The target was Protein FAM33A from Caerostris.

Target sequence: MYKNRKRNFQHLVQLIEEIESTFLYASNSFDCLRQELNAHTSLDPEKLTACDCRVREQDSKTLLKVLQEHRKMTEELKELCKMIVCEVKDYNHPALLNRQKDINLKITELLDNLSHEELQVDQYQIKLFRQISSTIAKSE

Starting nanobody, numbered sequentially along its chain: EVQLVESGGGLVQAGGSLRLSCVASGIDVDEDLMAWYRQPPGNERDWVATIFKSLKFYADSVKGRFTVSRDNAKNTLYLQMNSLEPEDTATYYCWDEDNDIWGQGTLVTVSS

Computed backbone of the complex, before any changes:
């Protein structure tokens, strides 16, 4: 006995369109966030006072939280994109196959970029902490 | 056995608000791709909203007015409908897309 597919072709197209639209929003939001992160990490902690370093350390924690929220959403988007792959293949429609493959690659690239920025913020936080500690040691 | 039961429909005046509930059994609403559809009188079912984990998608006609959400402790899907218009009059259905299970529907009537 043949089982019905979970999703018809029209519904798969709709899901792919929603994934693509959500990705575009996430990608644009990340581009804006990346500019803020670049500005934030451009200041050398060695040129900052301990007070300035403590303020920037708090700002870094906030930016890292925003990055982590973006990554979680993007991971869920990747999971959704993967959930439909078997049905997309079963329909064997070249345009739909190419769209699903292309958006999956774009989501993966965004995840890699998010992870890279998280590492950059983590490294900057370490530098800020070292500068605070160095300032305390010199005042002895 | 997967089962979906909608409730919360009724008569409401234009501009009003209503919250629909969809209680699930046999699945975790948290894990499945879930949707709300509506069927206006004499018309086909129209997509309203979809939820997957934290991801939420809305039809253009309801964006900004409707919010889909989950309560995992109660295994329940919600549709908060604000700024209701007569054109929102329909029977509303929840759908577990992964199991292809529909609820029985709940009627919403918006009067002018």
């Amino acid at each position: 006995m043949y089982k019905n597919r979970k999703r018809n072709f029209q519904h798969l197209v709709q899901l792919i369109e929603e994934i693509e639209s959500t990705f575009l929003y996430a990608s644009n939001s990340f581009d804006c966030l990346r500019q803020e992160l670049n500005a934030h990490t451009s200041l050398d902690p060695e040129k900052l006072t301990a007070c300035d370093c403590r303020v920037r350390e708090q700002d870094s924690k906030t930016l890292l939280k925003v990055l982590q929220e973006h990554r979680k959403m993007t991971e869920e988007l990747k999971e959704l994109c993967k959930m439909i792959v078997c049905e997309v293949k079963d329909y064997n429609h070249p345009a739909l196959l190419n769209r699903q493959k292309d958006i999956n690659l774009k989501i993966t690239e965004l995840l890699d970029n998010l992870s890279h920025e998280e590492l950059q913020v983590d490294q900057y936080q370490i530098k800020l902490f070292r500068q605070i500690s160095s300032t305390i040691a010199k005042s002895e | 056995e997967v089962q979906l039961v909608e409730s919360g429909g009724g008569l409401v005046q234009a501009g009003g608000s209503l919250r629909l509930s969809c209680v699930a059994s046999g699945i975790d609403v948290d894990e499945d791709l879930m949707a709300w559809y509506r069927q206006p009188p004499g018309n086909e079912r129209d997509w309203v909203a979809t939820i997957f984990k934290s991801l939420k998608f809305y039809a253009d006609s309801v964006k900004g007015r409707f919010t889909v959400s989950r309560d995992n402790a109660k295994n329940t899907l919600y549709l908060q409908m604000n700024s209701l218009e007569p054109e929102d009059t329909a029977t509303y259905y929840c759908w577990d897309e992964d199991n292809d299970i529909w609820g029985q529907g709940t009627l919403v009537t918006v009067s002018s």

All structures and binding changes were computational predictions, not laboratory measurements.

## Candidate 1: S54T and F57V

In the binder's CDR2 loop, S54 hydrogen-bonded to target E76 through backbone and side chain, while F57 lay against target E18, T22 and L80. The predicted consequence of S54T and F57V was weakened binding, so the starting design remained the parent sequence. No reliable pose emerged. Valine may have been too short to reach the surface phenylalanine covered, though threonine's extra methyl could also have interfered.

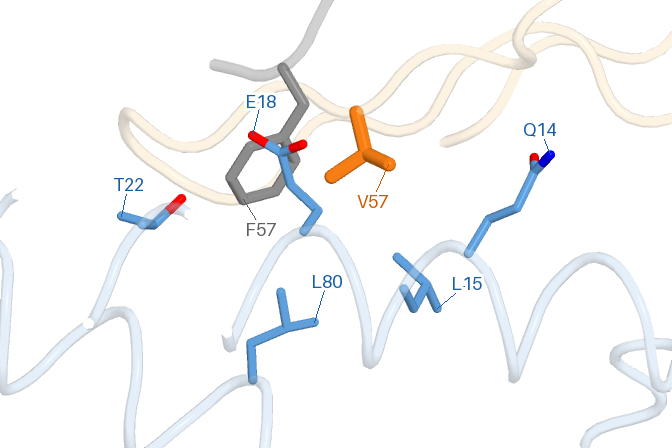
F57V near target Q14, L15, E18, T22 and L80, with the old side chain gray, the new one orange and target residues blue. In every panel, a dashed line is a polar contact in that particular model; a bond that most other predictions lack is treated as absent in the text.

## Candidate 2: F52A and F57Y

Binder F52 rested on target E79, L80 and M83, sharing L80 with binder F57. For the F52A/F57Y variant, the modelled interface bound far worse, and the pair was dropped. The binder could not be placed confidently. Alanine probably removed substantial nonpolar packing, while tyrosine added a hydroxyl that may have been hard to accommodate.

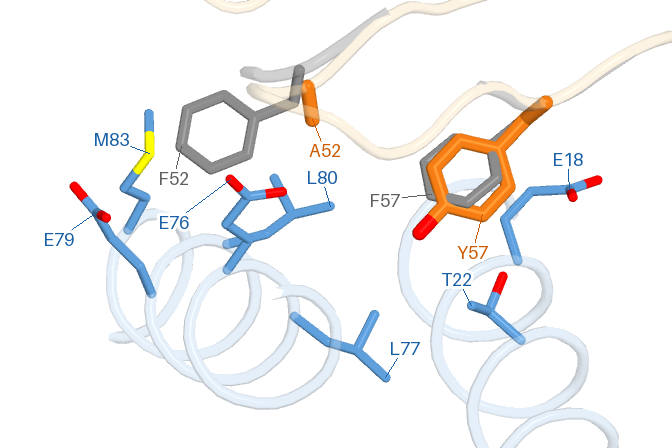
F57Y and F52A, overlaid on the parent pose, near target E18, T22, E79, L80 and M83.

## Candidate 3: F52W and D98E

Binder F52 covered target E79, L80 and M83, and D98 in CDR3 formed a salt bridge with target R7. With F52W and D98E made, binding was predicted to be essentially untouched, and the parent sequence stayed. W52 additionally reached target E76, whereas E98 lost the bridge and only grazed target M83. Binder Y37 gained a hydrogen bond to target H11, but binder L33 left target L15. Gains and losses may have cancelled.

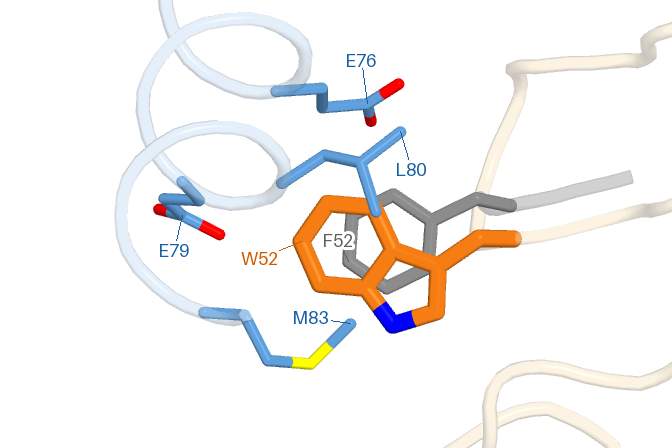
F52W beside target E76, E79, L80 and M83.

## Candidate 4: L55V and D98A

Binder L55, in CDR2, sat against target E76 and L77, while D98 paired with target R7. The L55V/D98A variant's affinity was estimated to be lower than that of the parent sequence, which was kept. There was no dependable pose. A shorter hydrophobic side chain, the missing salt bridge, or both could have been responsible.

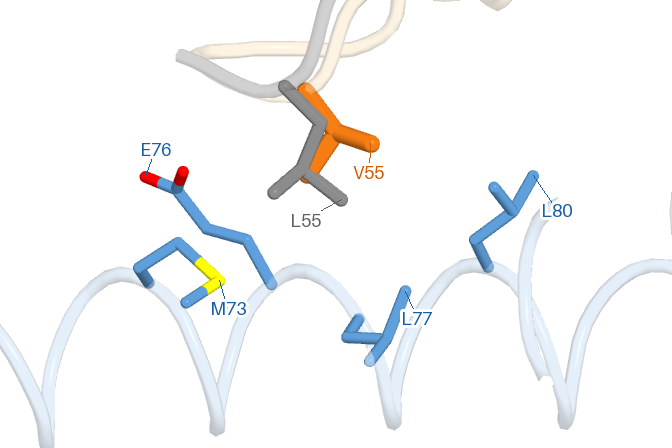
L55V beside target M73, E76, L77 and L80.

## Candidate 5: F52Y and E97S

Binder F52 contacted target E79, L80 and M83. In CDR3, E97 formed a salt bridge with target R7 and both touched and hydrogen-bonded to target H11. When F52Y and E97S were applied, binding was predicted to strengthen, and this candidate became the parent sequence.

Y52 kept the ring's packing and added a hydrogen bond to target E79. The pose shifted, S97 only brushed target E87, and binder D98 also lost its bridge to R7. The tyrosine hydroxyl plausibly suited the acidic edge of this nonpolar patch, but its effect could not be separated from that of E97S.

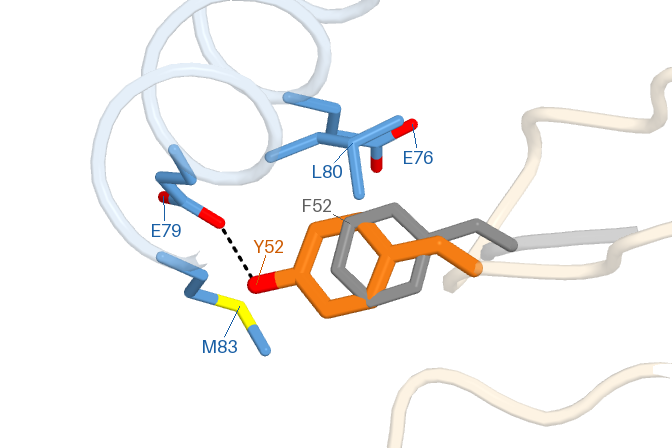
F52Y beside target E76, E79, L80 and M83.

## Candidate 6: L55Q and D100S

Binder L55 leaned on target E76 and L77, while D100 in CDR3 skimmed target K3, R5 and N8. The computed consequence of L55Q and D100S was greatly weakened binding, and neither was kept. The pose was uncertain. Polar glutamine may have matched L77 poorly, and serine removed a negative charge near the target's basic N-terminus.

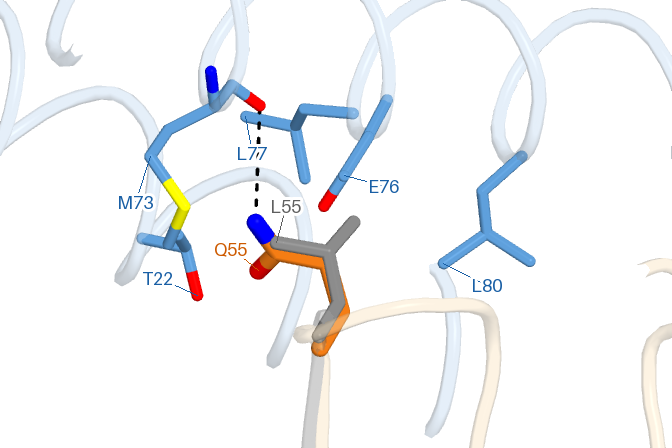
L55Q among target T22, M73, E76, L77 and L80.

## Candidate 7: K53R and S54Y

In CDR2, K53 lay along target E76 and formed a salt bridge with target E79, while S54 hydrogen-bonded to E76. For the K53R/S54Y variant, the interface was predicted to bind far worse, so the parent sequence stood. No trustworthy pose was found. Tyrosine was perhaps too bulky to reproduce serine's close hydrogen bonds, and arginine kept the charge but changed its geometry.

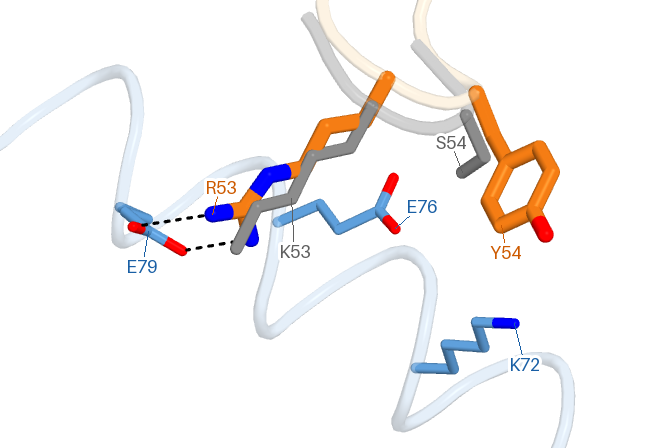
S54Y and K53R near target K72, E76 and E79.

## Candidate 8: L55R and W95L

Binder L55 contacted target E76 and L77, whereas W95 in CDR3 now only grazed target N8. With L55R and W95L made, binding was expected to be severely compromised, and both were discarded. New contacts could not be assigned. Despite the nearby E76, arginine may have put a charge into largely hydrophobic surroundings; losing the tryptophan ring could also have mattered.

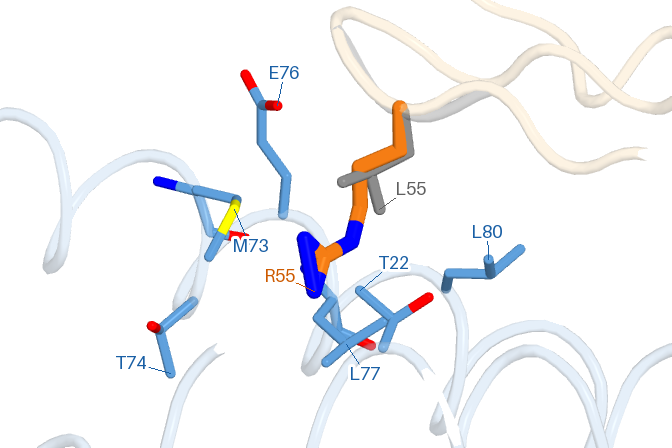
L55R, overlaid on the parent pose, near target M73, E76, L77 and L80.

## Candidate 9: Y52W and F57L

Binder Y52 hydrogen-bonded to target E79 and covered E79, L80 and M83, while F57 now met target L15, E18 and L80. The Y52W/F57L variant's affinity was estimated to be far below that of the parent sequence, which was retained. Its placement was unresolved. Losing the tyrosine hydroxyl was a possible cause, although tryptophan had been tolerated in candidate 3, on a different background.

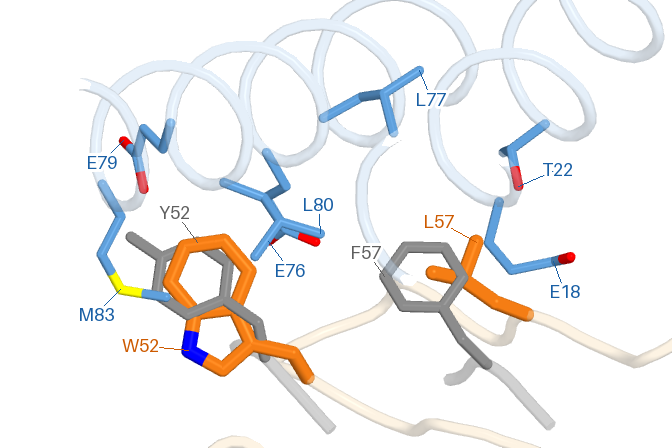
Y52W and F57L near target E18, T22, E79, L80 and M83.

## Candidate 10: F57I and Y58W

Binder F57 rested on target L15, E18 and L80, and its CDR2 neighbor Y58 scarcely reached E18. When F57I and Y58W were applied, predicted binding weakened sharply, and the pair was rejected. No reliable pose resulted. Isoleucine, like valine earlier, branches next to the backbone, which may not have suited position 57. Tryptophan's bulk was another possible cause.

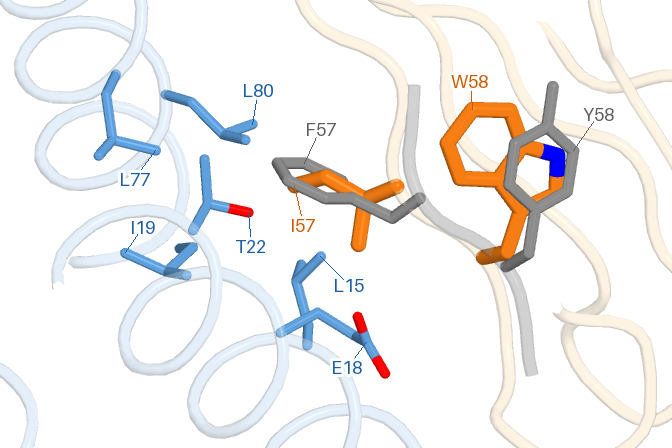
F57I and Y58W near target L15, E18, I19, T22, L77 and L80.

## Candidate 11: L33W and Y52I

Binder L33, in CDR1, touched target L80, and Y52 engaged target E79, L80 and M83. The modelled consequence of L33W and Y52I was much weaker binding, leaving the parent sequence in place. The complex was too uncertain to interpret. Tryptophan may have crowded L80, while isoleucine offered neither a flat ring nor a hydroxyl.

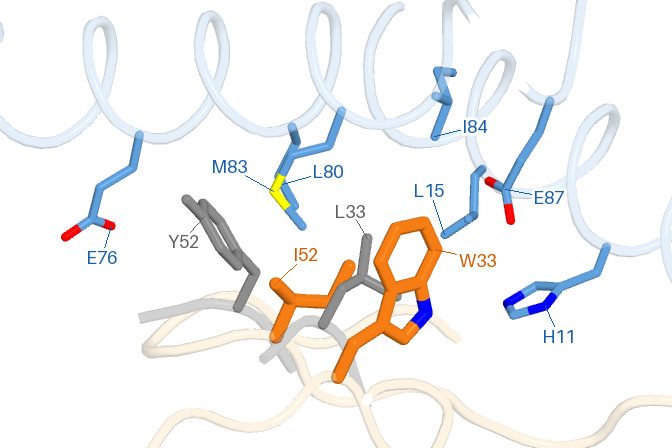
L33W and Y52I near target H11, L15, L80, M83 and I84.

## Candidate 12: L55I and F57L

Binder L55 lay on target E76 and L77, and F57 on target L15, E18 and L80. For the L55I/F57L variant, the modelled interface bound better, making it the parent sequence.

I55 kept leucine's contacts and added target M73 and L80. L57 held target E18 and L80 but released L15. Binder L33 gained target M83, and binder W95 gained target R7. The reshaped hydrophobic pair probably fitted the helical surface more closely. This also suggested that Y52W had been the larger liability in candidate 9.

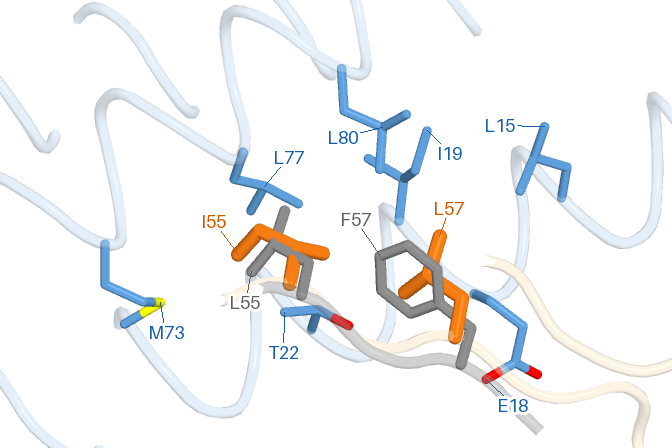
F57L and L55I among target L15, E18, M73, L77 and L80.

## Candidate 13: K53R and I55V

Binder K53 touched target E76 and paired with target E79, while I55 spanned target M73, E76, L77 and L80. With K53R and I55V made, binding was predicted to be badly compromised, and neither was carried forward. No convincing pose emerged. Both mutations were conservative, and each had appeared in an earlier unfavorable pair, suggesting that exact length or shape mattered at one or both positions.

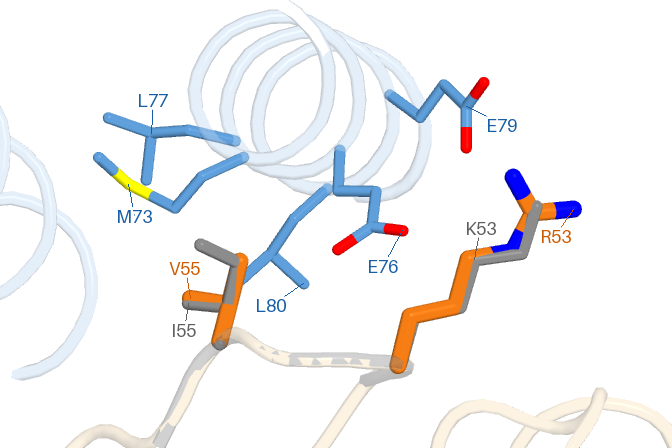
I55V and K53R, overlaid on the parent pose, near target M73, E76, L77, E79 and L80.

## Candidate 14: Y52L and Y58A

Binder Y52 covered target E79, L80 and M83 and hydrogen-bonded to E79; Y58 lightly touched target E18. The Y52L/Y58A variant's affinity was estimated to be much lower than that of the parent sequence, so it was set aside. Its contacts were indeterminate. Losing the ring and hydroxyl at 52 seemed the likelier cause, though alanine might have unsettled CDR2.

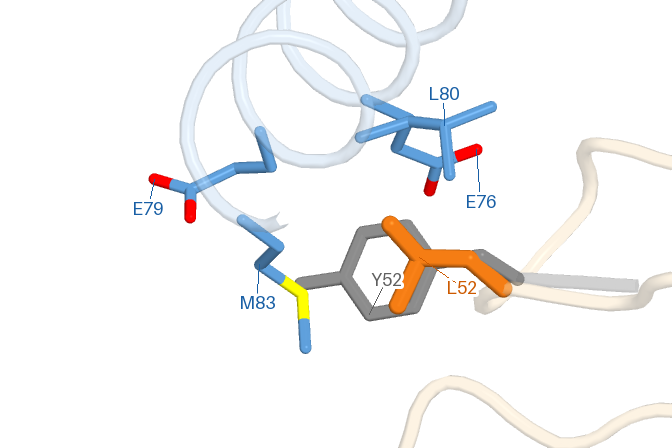
Y52L beside target E76, E79, L80 and M83.

## Candidate 15: D32H and Y58H

Binder D32, in CDR1, had no consistent target contact, and Y58 only brushed target E18. When D32H and Y58H were applied, computed binding strengthened greatly, and this candidate became the parent sequence.

H32 likewise lacked a stable partner, and H58 still only grazed E18. Elsewhere, binder T50 gained packing against target L15, and binder S97 a backbone hydrogen bond to target K6. The histidines' own contacts did not explain the gain. Altered loop shape or reduced negative charge facing an acidic surface may have contributed.

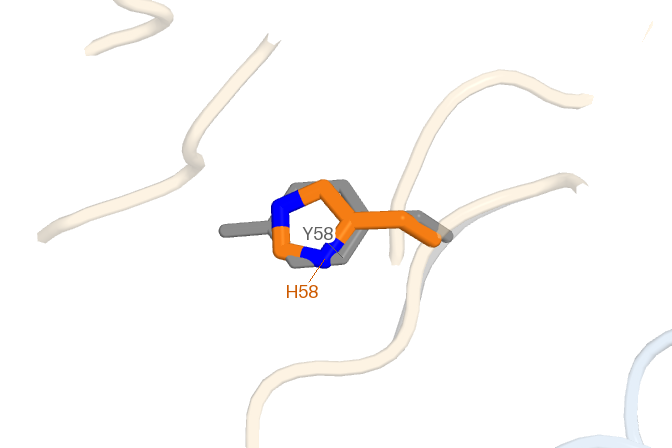
Y58H, with no target residue near enough to be drawn.

## Candidate 16: I55V and W95E

Binder I55 contacted target M73, E76, L77 and L80, and W95 now lay against target K6 and R7. The predicted consequence of I55V and W95E was greatly weakened binding, and the parent sequence was kept. V55 retained only target E76 and L77, and E95 made no lasting contact despite its complementary charge. Lost packing at either or both sites probably accounted for the drop.

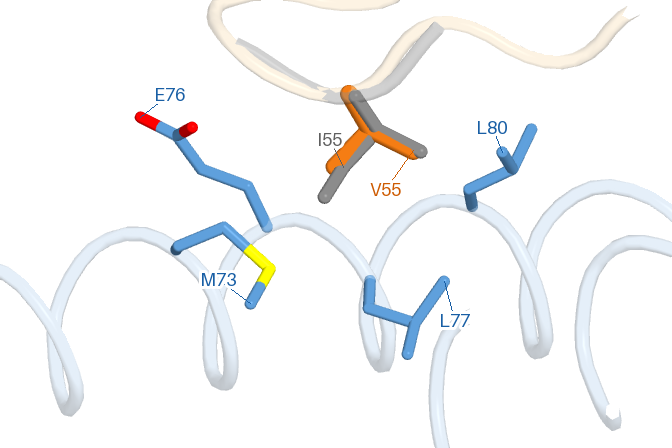
I55V beside target M73, E76, L77 and L80.

## Final design

Candidate 15 was the best overall, carrying D32H, F52Y, L55I, F57L, Y58H and E97S. It was predicted to bind far better than the start, with a confidently modelled interface.

Final sequence: EVQLVESGGGLVQAGGSLRLSCVASGIDVDEHLMAWYRQPPGNERDWVATIYKSIKLHADSVKGRFTVSRDNAKNTLYLQMNSLEPEDTATYYCWDSDNDIWGQGTLVTVSS

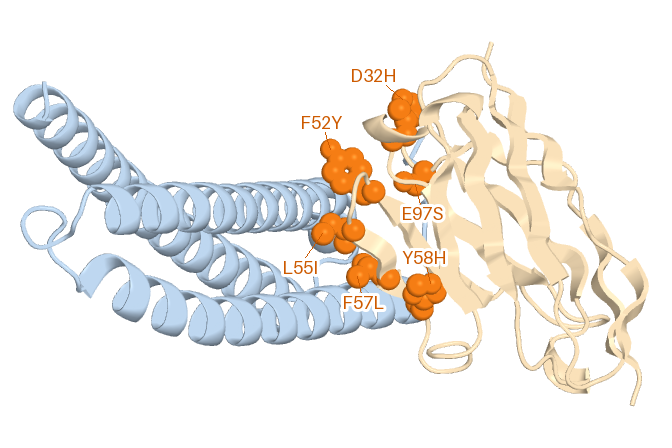
The final complex, with the target pale blue, the binder pale orange and side chains that differ from the start as orange spheres.

Because mutations came in pairs, individual preferences remained inferences. The predictions favored an interface carried by CDR2 against the target helix from M73 to M83. This called for tyrosine at binder position 52 for packing and a hydrogen bond, lysine at 53 and a small serine at 54 for target E79 and E76, and isoleucine at 55 with leucine at 57 around target L80, supported by binder L33.

Binder Y37, W47 and T50 covered the target helix from H11 to E18. Binder K63 paired with E18, while binder D60 left a like charge nearby. Binder W95 and S97 held the target loop at K6 and R7, and histidines at 32 and 58 were favored together for unclear reasons.

The predictions argued against pairs that introduced nonaromatic residues at 52, shorter, polar or charged residues at 55, or β-branched residues at 57. They also disfavored those with arginine at 53, extra bulk at 33 or 54, or loss of tryptophan at 95.